Tuning a nanobody against an AbiEi antitoxin domain

The target is an archaeal AbiEi antitoxin C-terminal domain-containing protein, possibly just one domain of it: MKKLELLRELAKVPVFSNKTVRDLTGKSGQYTRLVVHRMKREKLIREIERNKYTLHEDPLLIASSITWPSYISCWAALSHHHLTEQLPTAIHVVTTRSRKRREIEFGRARIVFIKTTPSRFFGFEKIQMGGLEVFMAEPEKALIDSALFHRASFSEISEMVEKNLESIDAEKLLDCLIRVGDGATARRFGYLLEHLGIESREKLGKFVGKSYTVLDYALPAGGRRDERWMVIDNVDPR

The starting binder is a nanobody, numbered sequentially rather than by an antibody scheme: EVQLVESGGGVVQPGGSLRLSCVASRITSSLFLMAWYRQTPGNQRDWLATILEGNFTLYADSVKGRFTVSRDNAKNTVYLQMNSLRPEDTALYYCRDESSGYWGQGTLVTVSS

Structure prediction before any mutation:
Amino acid sequence: MKKLELLRELAKVPVFSNKTVRDLTGKSGQYTRLVVHRMKREKLIREIERNKYTLHEDPLLIASSITWPSYISCWAALSHHHLTEQLPTAIHVVTTRSRKRREIEFGRARIVFIKTTPSRFFGFEKIQMGGLEVFMAEPEKALIDSALFHRASFSEISEMVEKNLESIDAEKLLDCLIRVGDGATARRFGYLLEHLGIESREKLGKFVGKSYTVLDYALPAGGRRDERWMVIDNVDPR
Amino acid sequence: EVQLVESGGGVVQPGGSLRLSCVASRITSSLFLMAWYRQTPGNQRDWLATILEGNFTLYADSVKGRFTVSRDNAKNTVYLQMNSLRPEDTALYYCRDESSGYWGQGTLVTVSS
């Protein structure tokens, strides 16, 4: 296989390994190691972590393919869906897999892995980006993941929802909250949606228990108690 | 436009096995994320299993080790192999294309003691 043909085949995937190169060339392990070393030296490829390489420079093209299965969520997904103009400082990747290293650097970007349970591994789509398949949270699941994993304050999430209410599928958001099954998260969104005029109590009322949860986990805990949702509204009430 | 049709439900004795099928037609989007759910009267649909592209699978604790999800991409079909069936597995079983949100019509499984 000629070098140009190899590069064309490797460009079709976000992440490849020595095995990928060996399978494409049909050559020995020693030859493969030499070719990969040469391509690294020539700066044709980048090493992501041990035995994981890419031809691509954009971290969004590769982040959901480093550890399988996974999807991009939180700020990077919210930005992708135009729910915020704020540029992400890290690319958050949700996975069911355990990792020894939870953060890796790729160029100037920081890729941060978040472990979730199998029952919460849903609400993402396969999109085409730069000629590659990328796995990205849907808007509703990106909002929920941001709250669930505390990657955005609930004040920030509330602002994004309020400003983008017409582009958010409220029925899908409620169904996702039920499936995620986190009581504090469900009540925070239920409280928010109800104040925005969206019926939420019928589906989410089952999460209302005997204990209060703070509305914004990023702020001091004192505030107005809401007995309907068992939430302490520590944000400016409206 | 994707249409999902479940089949393979029926009546089985405790400890028995069934294989459910979900056939997709008029596919307008990727079927990369398919799931099985079940529903008993008066309750919400419960997630059971998910199959992703590359045949990676996820299971609810209640069925792990007894149920196996698989797919045949050439036939656009997803399967649920159910072994060691119990009376509490009696339900209407649905497949769902998680990316489009479309549901099948369901197939009834009855495990009678």

The site spans target strands bearing Phe124, Lys126 and Phe135, loops bearing Trp68, Pro69 and Phe121, and helices bearing Pro118, Arg179 and Lys206. The binder meets it with all three CDR loops and part of its framework. Every structure and change in binding described here comes from computation, with nothing measured at the bench. Each variant is compared with the parent sequence, the best design up to that point.

What happens when the binder's phenylalanine 32, in CDR1, is changed to tryptophan?

Result: Predicted binding is much stronger, and this variant becomes the parent sequence. Both rings lie against the target's Phe124, Glu125, Lys126 and Phe135, but the larger indole probably covers that patch more fully. The binder's Ser30 loses its hydrogen bond to Lys126, while CDR2 gains contacts with the target's Trp68, Arg97 and Phe121, so some benefit may be indirect.

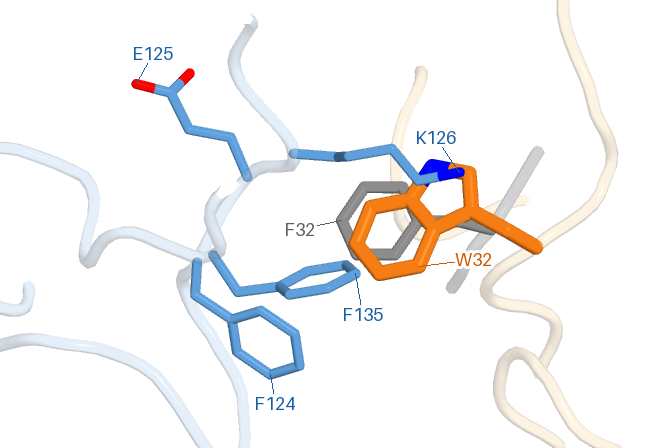
Phenylalanine 32 to tryptophan beside target Phe124, Glu125, Lys126 and Phe135, with the old side chain gray, the new one orange and target residues blue. These views use one predicted model apiece and draw its polar contacts as dashes; the text goes by what most predictions agree on, which may be fewer bonds.

What about serine 30 to aspartate in CDR1, together with phenylalanine 56 to tyrosine in CDR2?

Result: The pair strengthens predicted binding, and both mutations are kept. Ser30 only grazes the target's Lys126, whereas Asp30 forms a salt bridge with it, despite the like charge of target Glu133 nearby. Tyr56 retains the phenylalanine's contacts with target Pro69 and Arg97 and adds Trp68. Either mutation could be responsible.

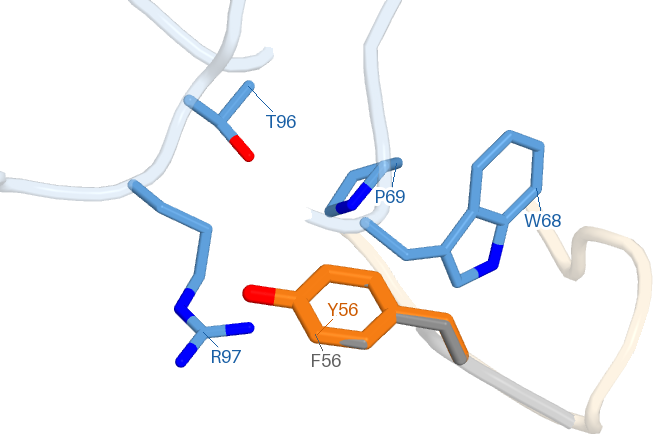
Phenylalanine 56 to tyrosine, with target Trp68, Pro69, Thr96 and Arg97.

How does tyrosine 56 to histidine fare?

Result: Modelled binding is much weaker, so Tyr56 stays. Histidine still touches the target's Pro69 but loses Trp68 and Arg97. Its smaller, more polar ring seems unable to span this loop surface.

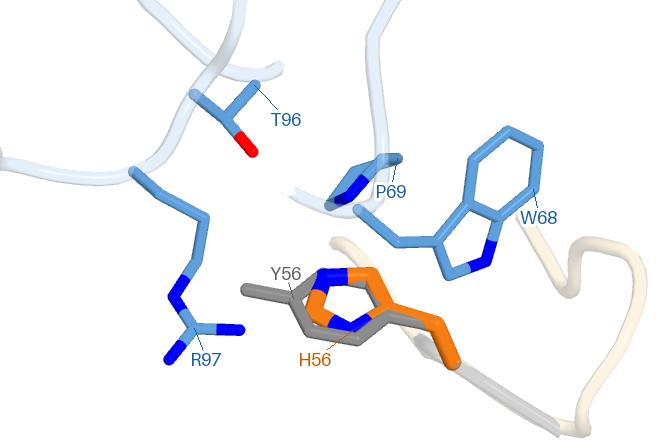
Tyrosine 56 to histidine, with target Trp68, Pro69, Thr96 and Arg97.

In CDR3, what is the effect of glutamate 98 to tryptophan?

Result: Predicted binding is far weaker, and the mutation is dropped. Glu98 forms a salt bridge with the target's Arg179, which a bulky, neutral ring cannot do. The variant has no reliable placement on the target, so tryptophan's own contacts are unknown.

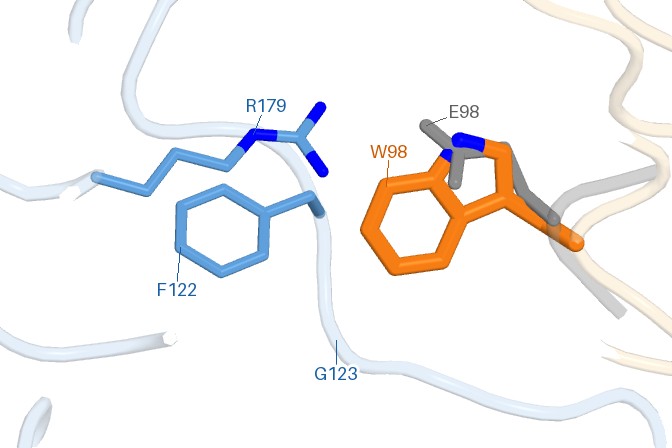
Glutamate 98 to tryptophan, overlaid on the parent's pose, with target Phe122, Gly123 and Arg179.

Suppose leucine 33 to asparagine, in CDR1, is combined with glutamate 98 to serine. What follows?

Result: Binding is predicted to be much weaker, and neither mutation is kept. The parent's Leu33 rests against target Phe124 while Glu98 pairs with Arg179, so this variant gives up both a nonpolar side chain and a charge. Its position on the target is too uncertain to assign contacts, and the two effects cannot be separated.

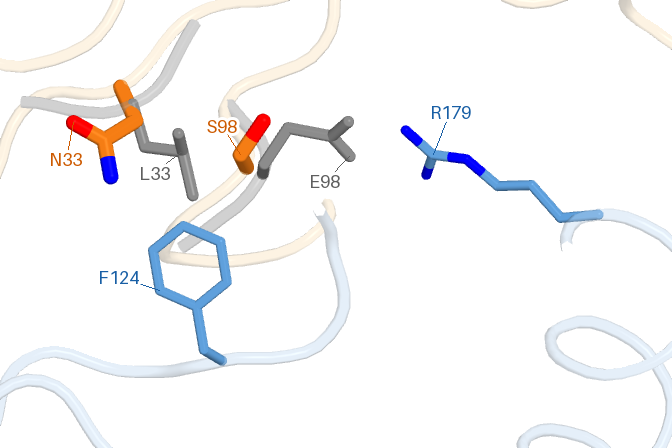
Leucine 33 to asparagine and glutamate 98 to serine, overlaid on the parent's pose, with target Phe124 and Arg179.

What does leucine 33 to phenylalanine do?

Result: Predicted binding is stronger, and Phe33 joins the parent sequence. Leucine reaches the target's Phe124, while phenylalanine also reaches Phe122, suggesting that a broad ring suits these aromatic neighbours. The binder's Leu52 also trades contact with target Trp68 for Pro69.

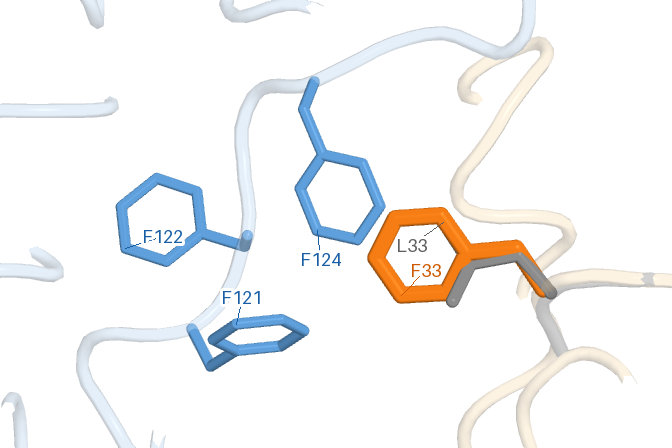
Leucine 33 to phenylalanine, with target Phe121, Phe122 and Phe124.

Does tyrosine 59 to leucine, in CDR2, make a difference?

Result: Predicted binding is essentially unchanged, and the parent keeps Tyr59. Either side chain merely brushes the target's Pro118, so there seems little to gain or lose at this edge.

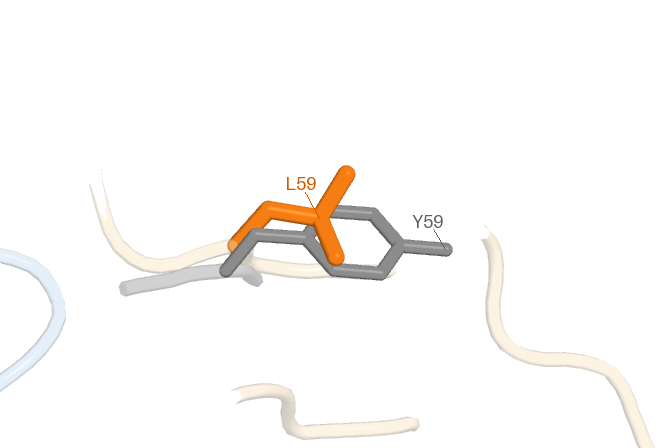
Tyrosine 59 to leucine, with no target residue near enough to be drawn.

Elsewhere in CDR2, what comes of glutamate 53 to isoleucine?

Result: Computed binding is much weaker, so Glu53 remains. Isoleucine preserves the backbone hydrogen bond to target Trp68, adds contact with Phe135 and removes a negative charge near Glu133. However, it loses the salt bridge to target Lys126, which apparently matters more than those gains.

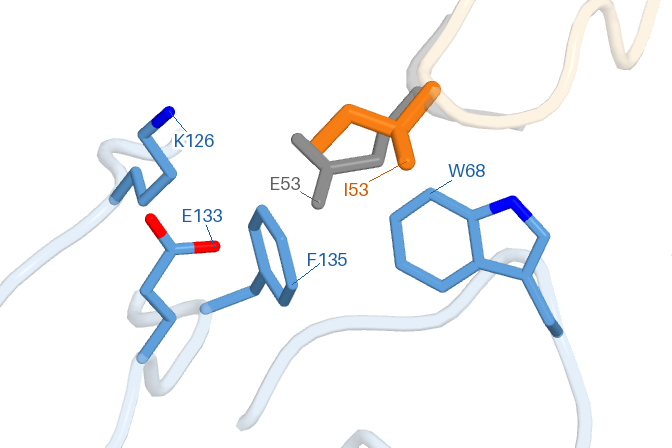
Glutamate 53 to isoleucine, with target Trp68, Lys126, Glu133 and Phe135.

Next door, how does leucine 52 to phenylalanine compare?

Result: The prediction is for weaker binding, and Leu52 stays. Leucine sits against the target's Pro69 and Phe121. Phenylalanine keeps Pro69 and picks up Trp68, Phe124 and Phe135, but loses Phe121, while the binder's Glu53 gains contact with Phe135. The ring may fit less well, though the contacts alone do not settle why.

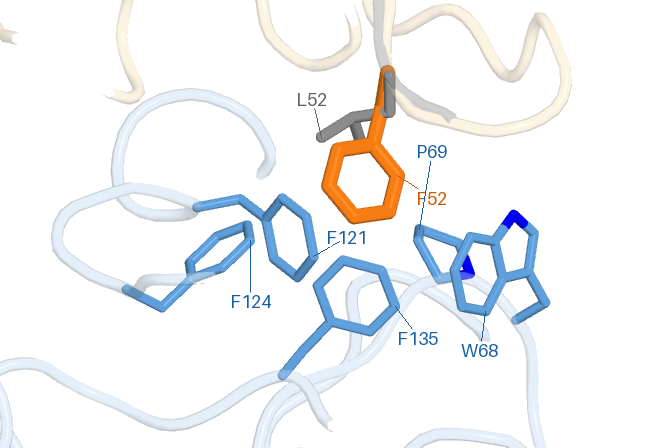
Leucine 52 to phenylalanine, with target Trp68, Pro69, Phe121, Phe124 and Phe135.

What if CDR3 receives arginine 96 to leucine?

Result: Modelled binding is about the same, and the mutation is not adopted. The binder's Arg96 puts a positive charge near target Arg179, which the neutral leucine scarcely touches. The binder's Tyr56 also loses contact with target Arg97. Any repulsion relieved is perhaps minor, or offset by that loss.

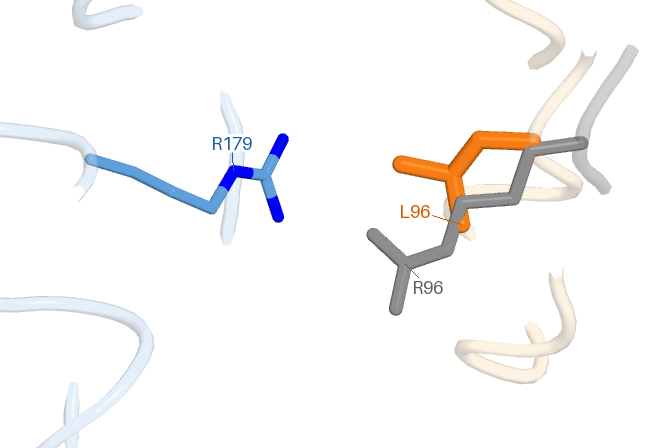
Arginine 96 to leucine, with target Arg179.

How do phenylalanine 33 to isoleucine and tyrosine 56 to tryptophan perform together?

Result: Predicted binding weakens, and the parent sequence stands. Ile33 keeps target Phe124 but loses Phe122, while Trp56 meets Trp68, Pro69 and Arg97 just as tyrosine does. The binder's Trp47 gains contact with target Arg179, and its Asp30 moves near the like-charged target Glu133. Losing Phe122 is a plausible cause, but this pair cannot isolate it.

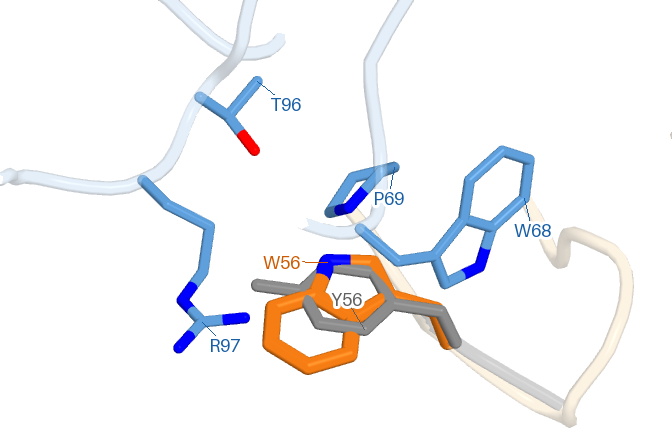
Tyrosine 56 to tryptophan, with target Trp68, Pro69, Thr96 and Arg97.

What is the outcome of glutamate 98 to tyrosine?

Result: Binding is computed to be weaker, so Glu98 is retained. Tyrosine hydrogen-bonds to the target's Arg179 in place of the salt bridge, and the binder's Arg96 no longer lies close to that arginine. Every variant lacking Glu98 fares worse, which suggests that its negative charge matters.

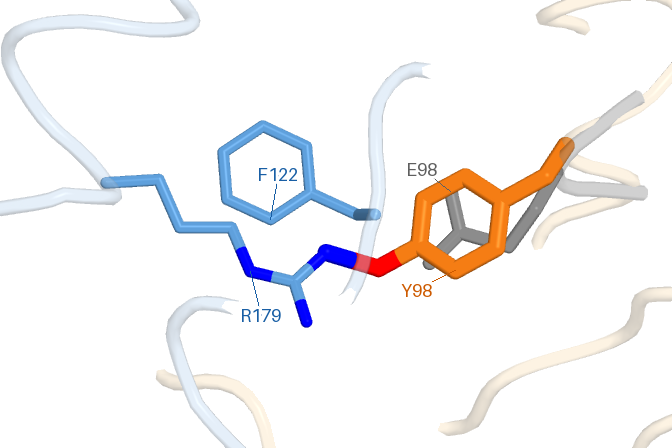
Glutamate 98 to tyrosine, with target Phe122 and Arg179.

And phenylalanine 33 to isoleucine on its own?

Result: Predicted binding is weaker, and Phe33 stays. Isoleucine loses the target's Phe122 and only skims Phe124. The binder's Leu52 and Tyr56 also lose target Phe121 and Trp68 respectively, and Asp30 again nears Glu133. The shorter, branched side chain probably underfills the space. This mutation could account for the earlier pair's decline, leaving the effect of Trp56 unresolved.

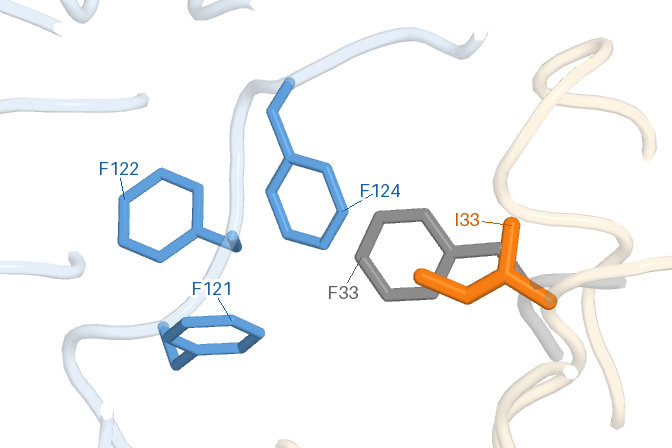
Phenylalanine 33 to isoleucine, with target Phe121, Phe122 and Phe124.

What happens with tyrosine 56 to leucine plus tyrosine 59 to arginine?

Result: Together they weaken modelled binding, and both are set aside. Leu56 holds the target's Trp68 and Pro69 but falls short of Arg97. Arg59 makes no consistent target contact, where tyrosine brushes Pro118. The pair alone cannot show which change matters.

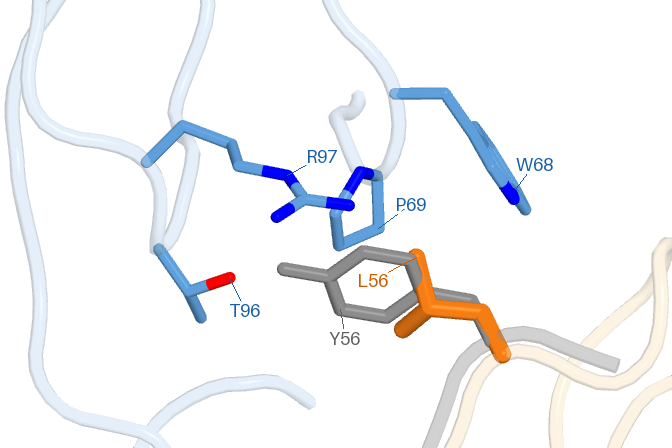
Tyrosine 56 to leucine, with target Trp68, Pro69, Thr96 and Arg97.

How does leucine 52 to glutamine affect the complex?

Result: Predicted binding is far weaker, so the parent keeps Leu52. Glutamine touches the same target residues, Pro69 and Phe121, while the binder's Glu53 gains Phe135 and its Tyr56 loses Arg97. The likely cost is placing a polar amide against nonpolar surface. Alongside the phenylalanine variant, this suggests that both shape and hydrophobicity count here.

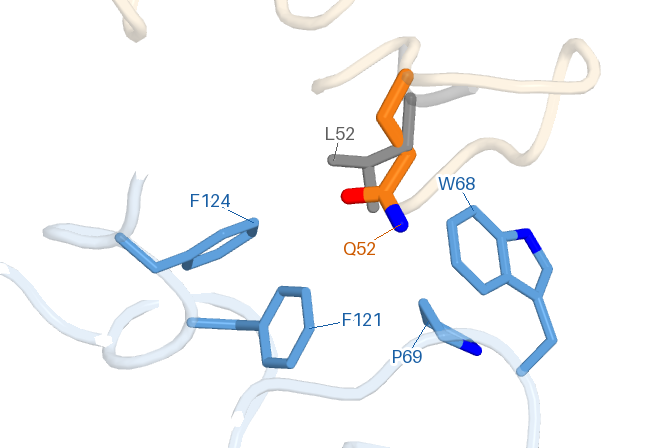
Leucine 52 to glutamine, with target Trp68, Pro69, Phe121 and Phe124.

What does tyrosine 56 to leucine do by itself?

Result: Weaker binding is predicted, and Tyr56 remains. Leucine again keeps target Trp68 and Pro69 but loses Arg97, so the decline does not require Arg59. A broad ring probably covers this surface better than leucine or histidine. Arg97 may not be the whole explanation, since the Leu96 variant loses that contact without a net cost.

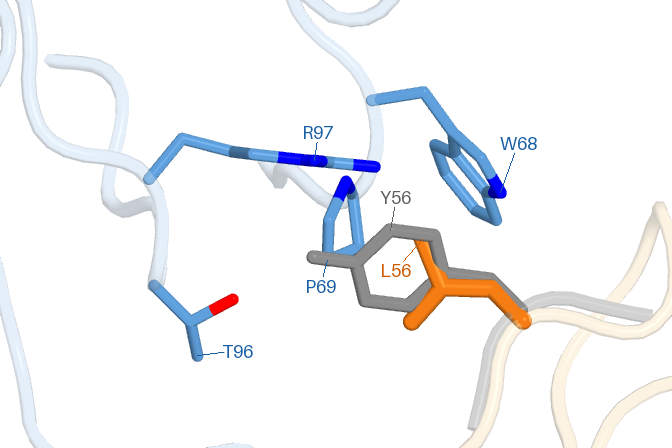
Tyrosine 56 to leucine as a single mutation, with target Trp68, Pro69, Thr96 and Arg97.

The best design overall carries Asp30, Trp32, Phe33 and Tyr56. It has a confidently modelled interface and much stronger predicted binding than the starting nanobody.

Its sequence is: EVQLVESGGGVVQPGGSLRLSCVASRITSDLWFMAWYRQTPGNQRDWLATILEGNYTLYADSVKGRFTVSRDNAKNTVYLQMNSLRPEDTALYYCRDESSGYWGQGTLVTVSS

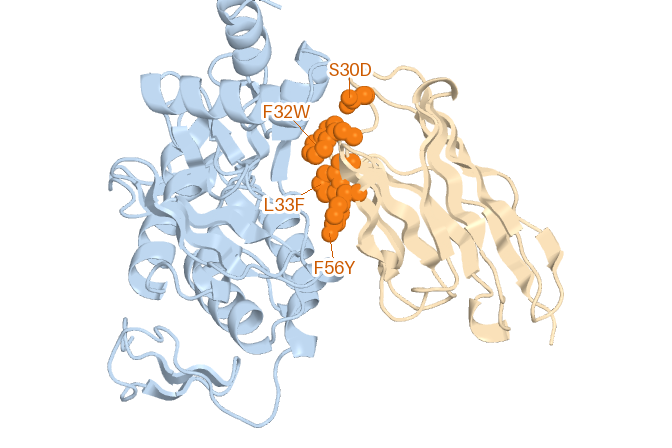
The final complex, with the target pale blue, the binder pale orange and side chains that differ from the start shown as orange spheres.

Against this target, the predictions favor aromatic side chains on the hydrophobic surface: binder Trp32 across target Phe124, Glu125, Lys126 and Phe135, Phe33 against Phe122 and Phe124, and Tyr56 over Trp68, Pro69 and Arg97. At binder position 52 they favor leucine, a moderately sized nonpolar residue, against Pro69 and Phe121.

They also favor acids facing the target's positive charges, with binder Glu53 at Lys126 and Glu98 at Arg179. Asp30 fits this pattern, although its benefit is never separated from that of Tyr56. The binder's Tyr37 and Gln44 hydrogen-bond to target Arg179 and Lys206, and its Trp47 and Leu58 flank Pro118, but these positions are untested. Binder positions 59 and 96 accept leucine with little predicted effect.

The changes to avoid, by these predictions, are neutral replacements for Glu53 or Glu98, smaller side chains at 33 or 56, and a bulkier or polar residue at 52, even when the newcomer touches more of the target.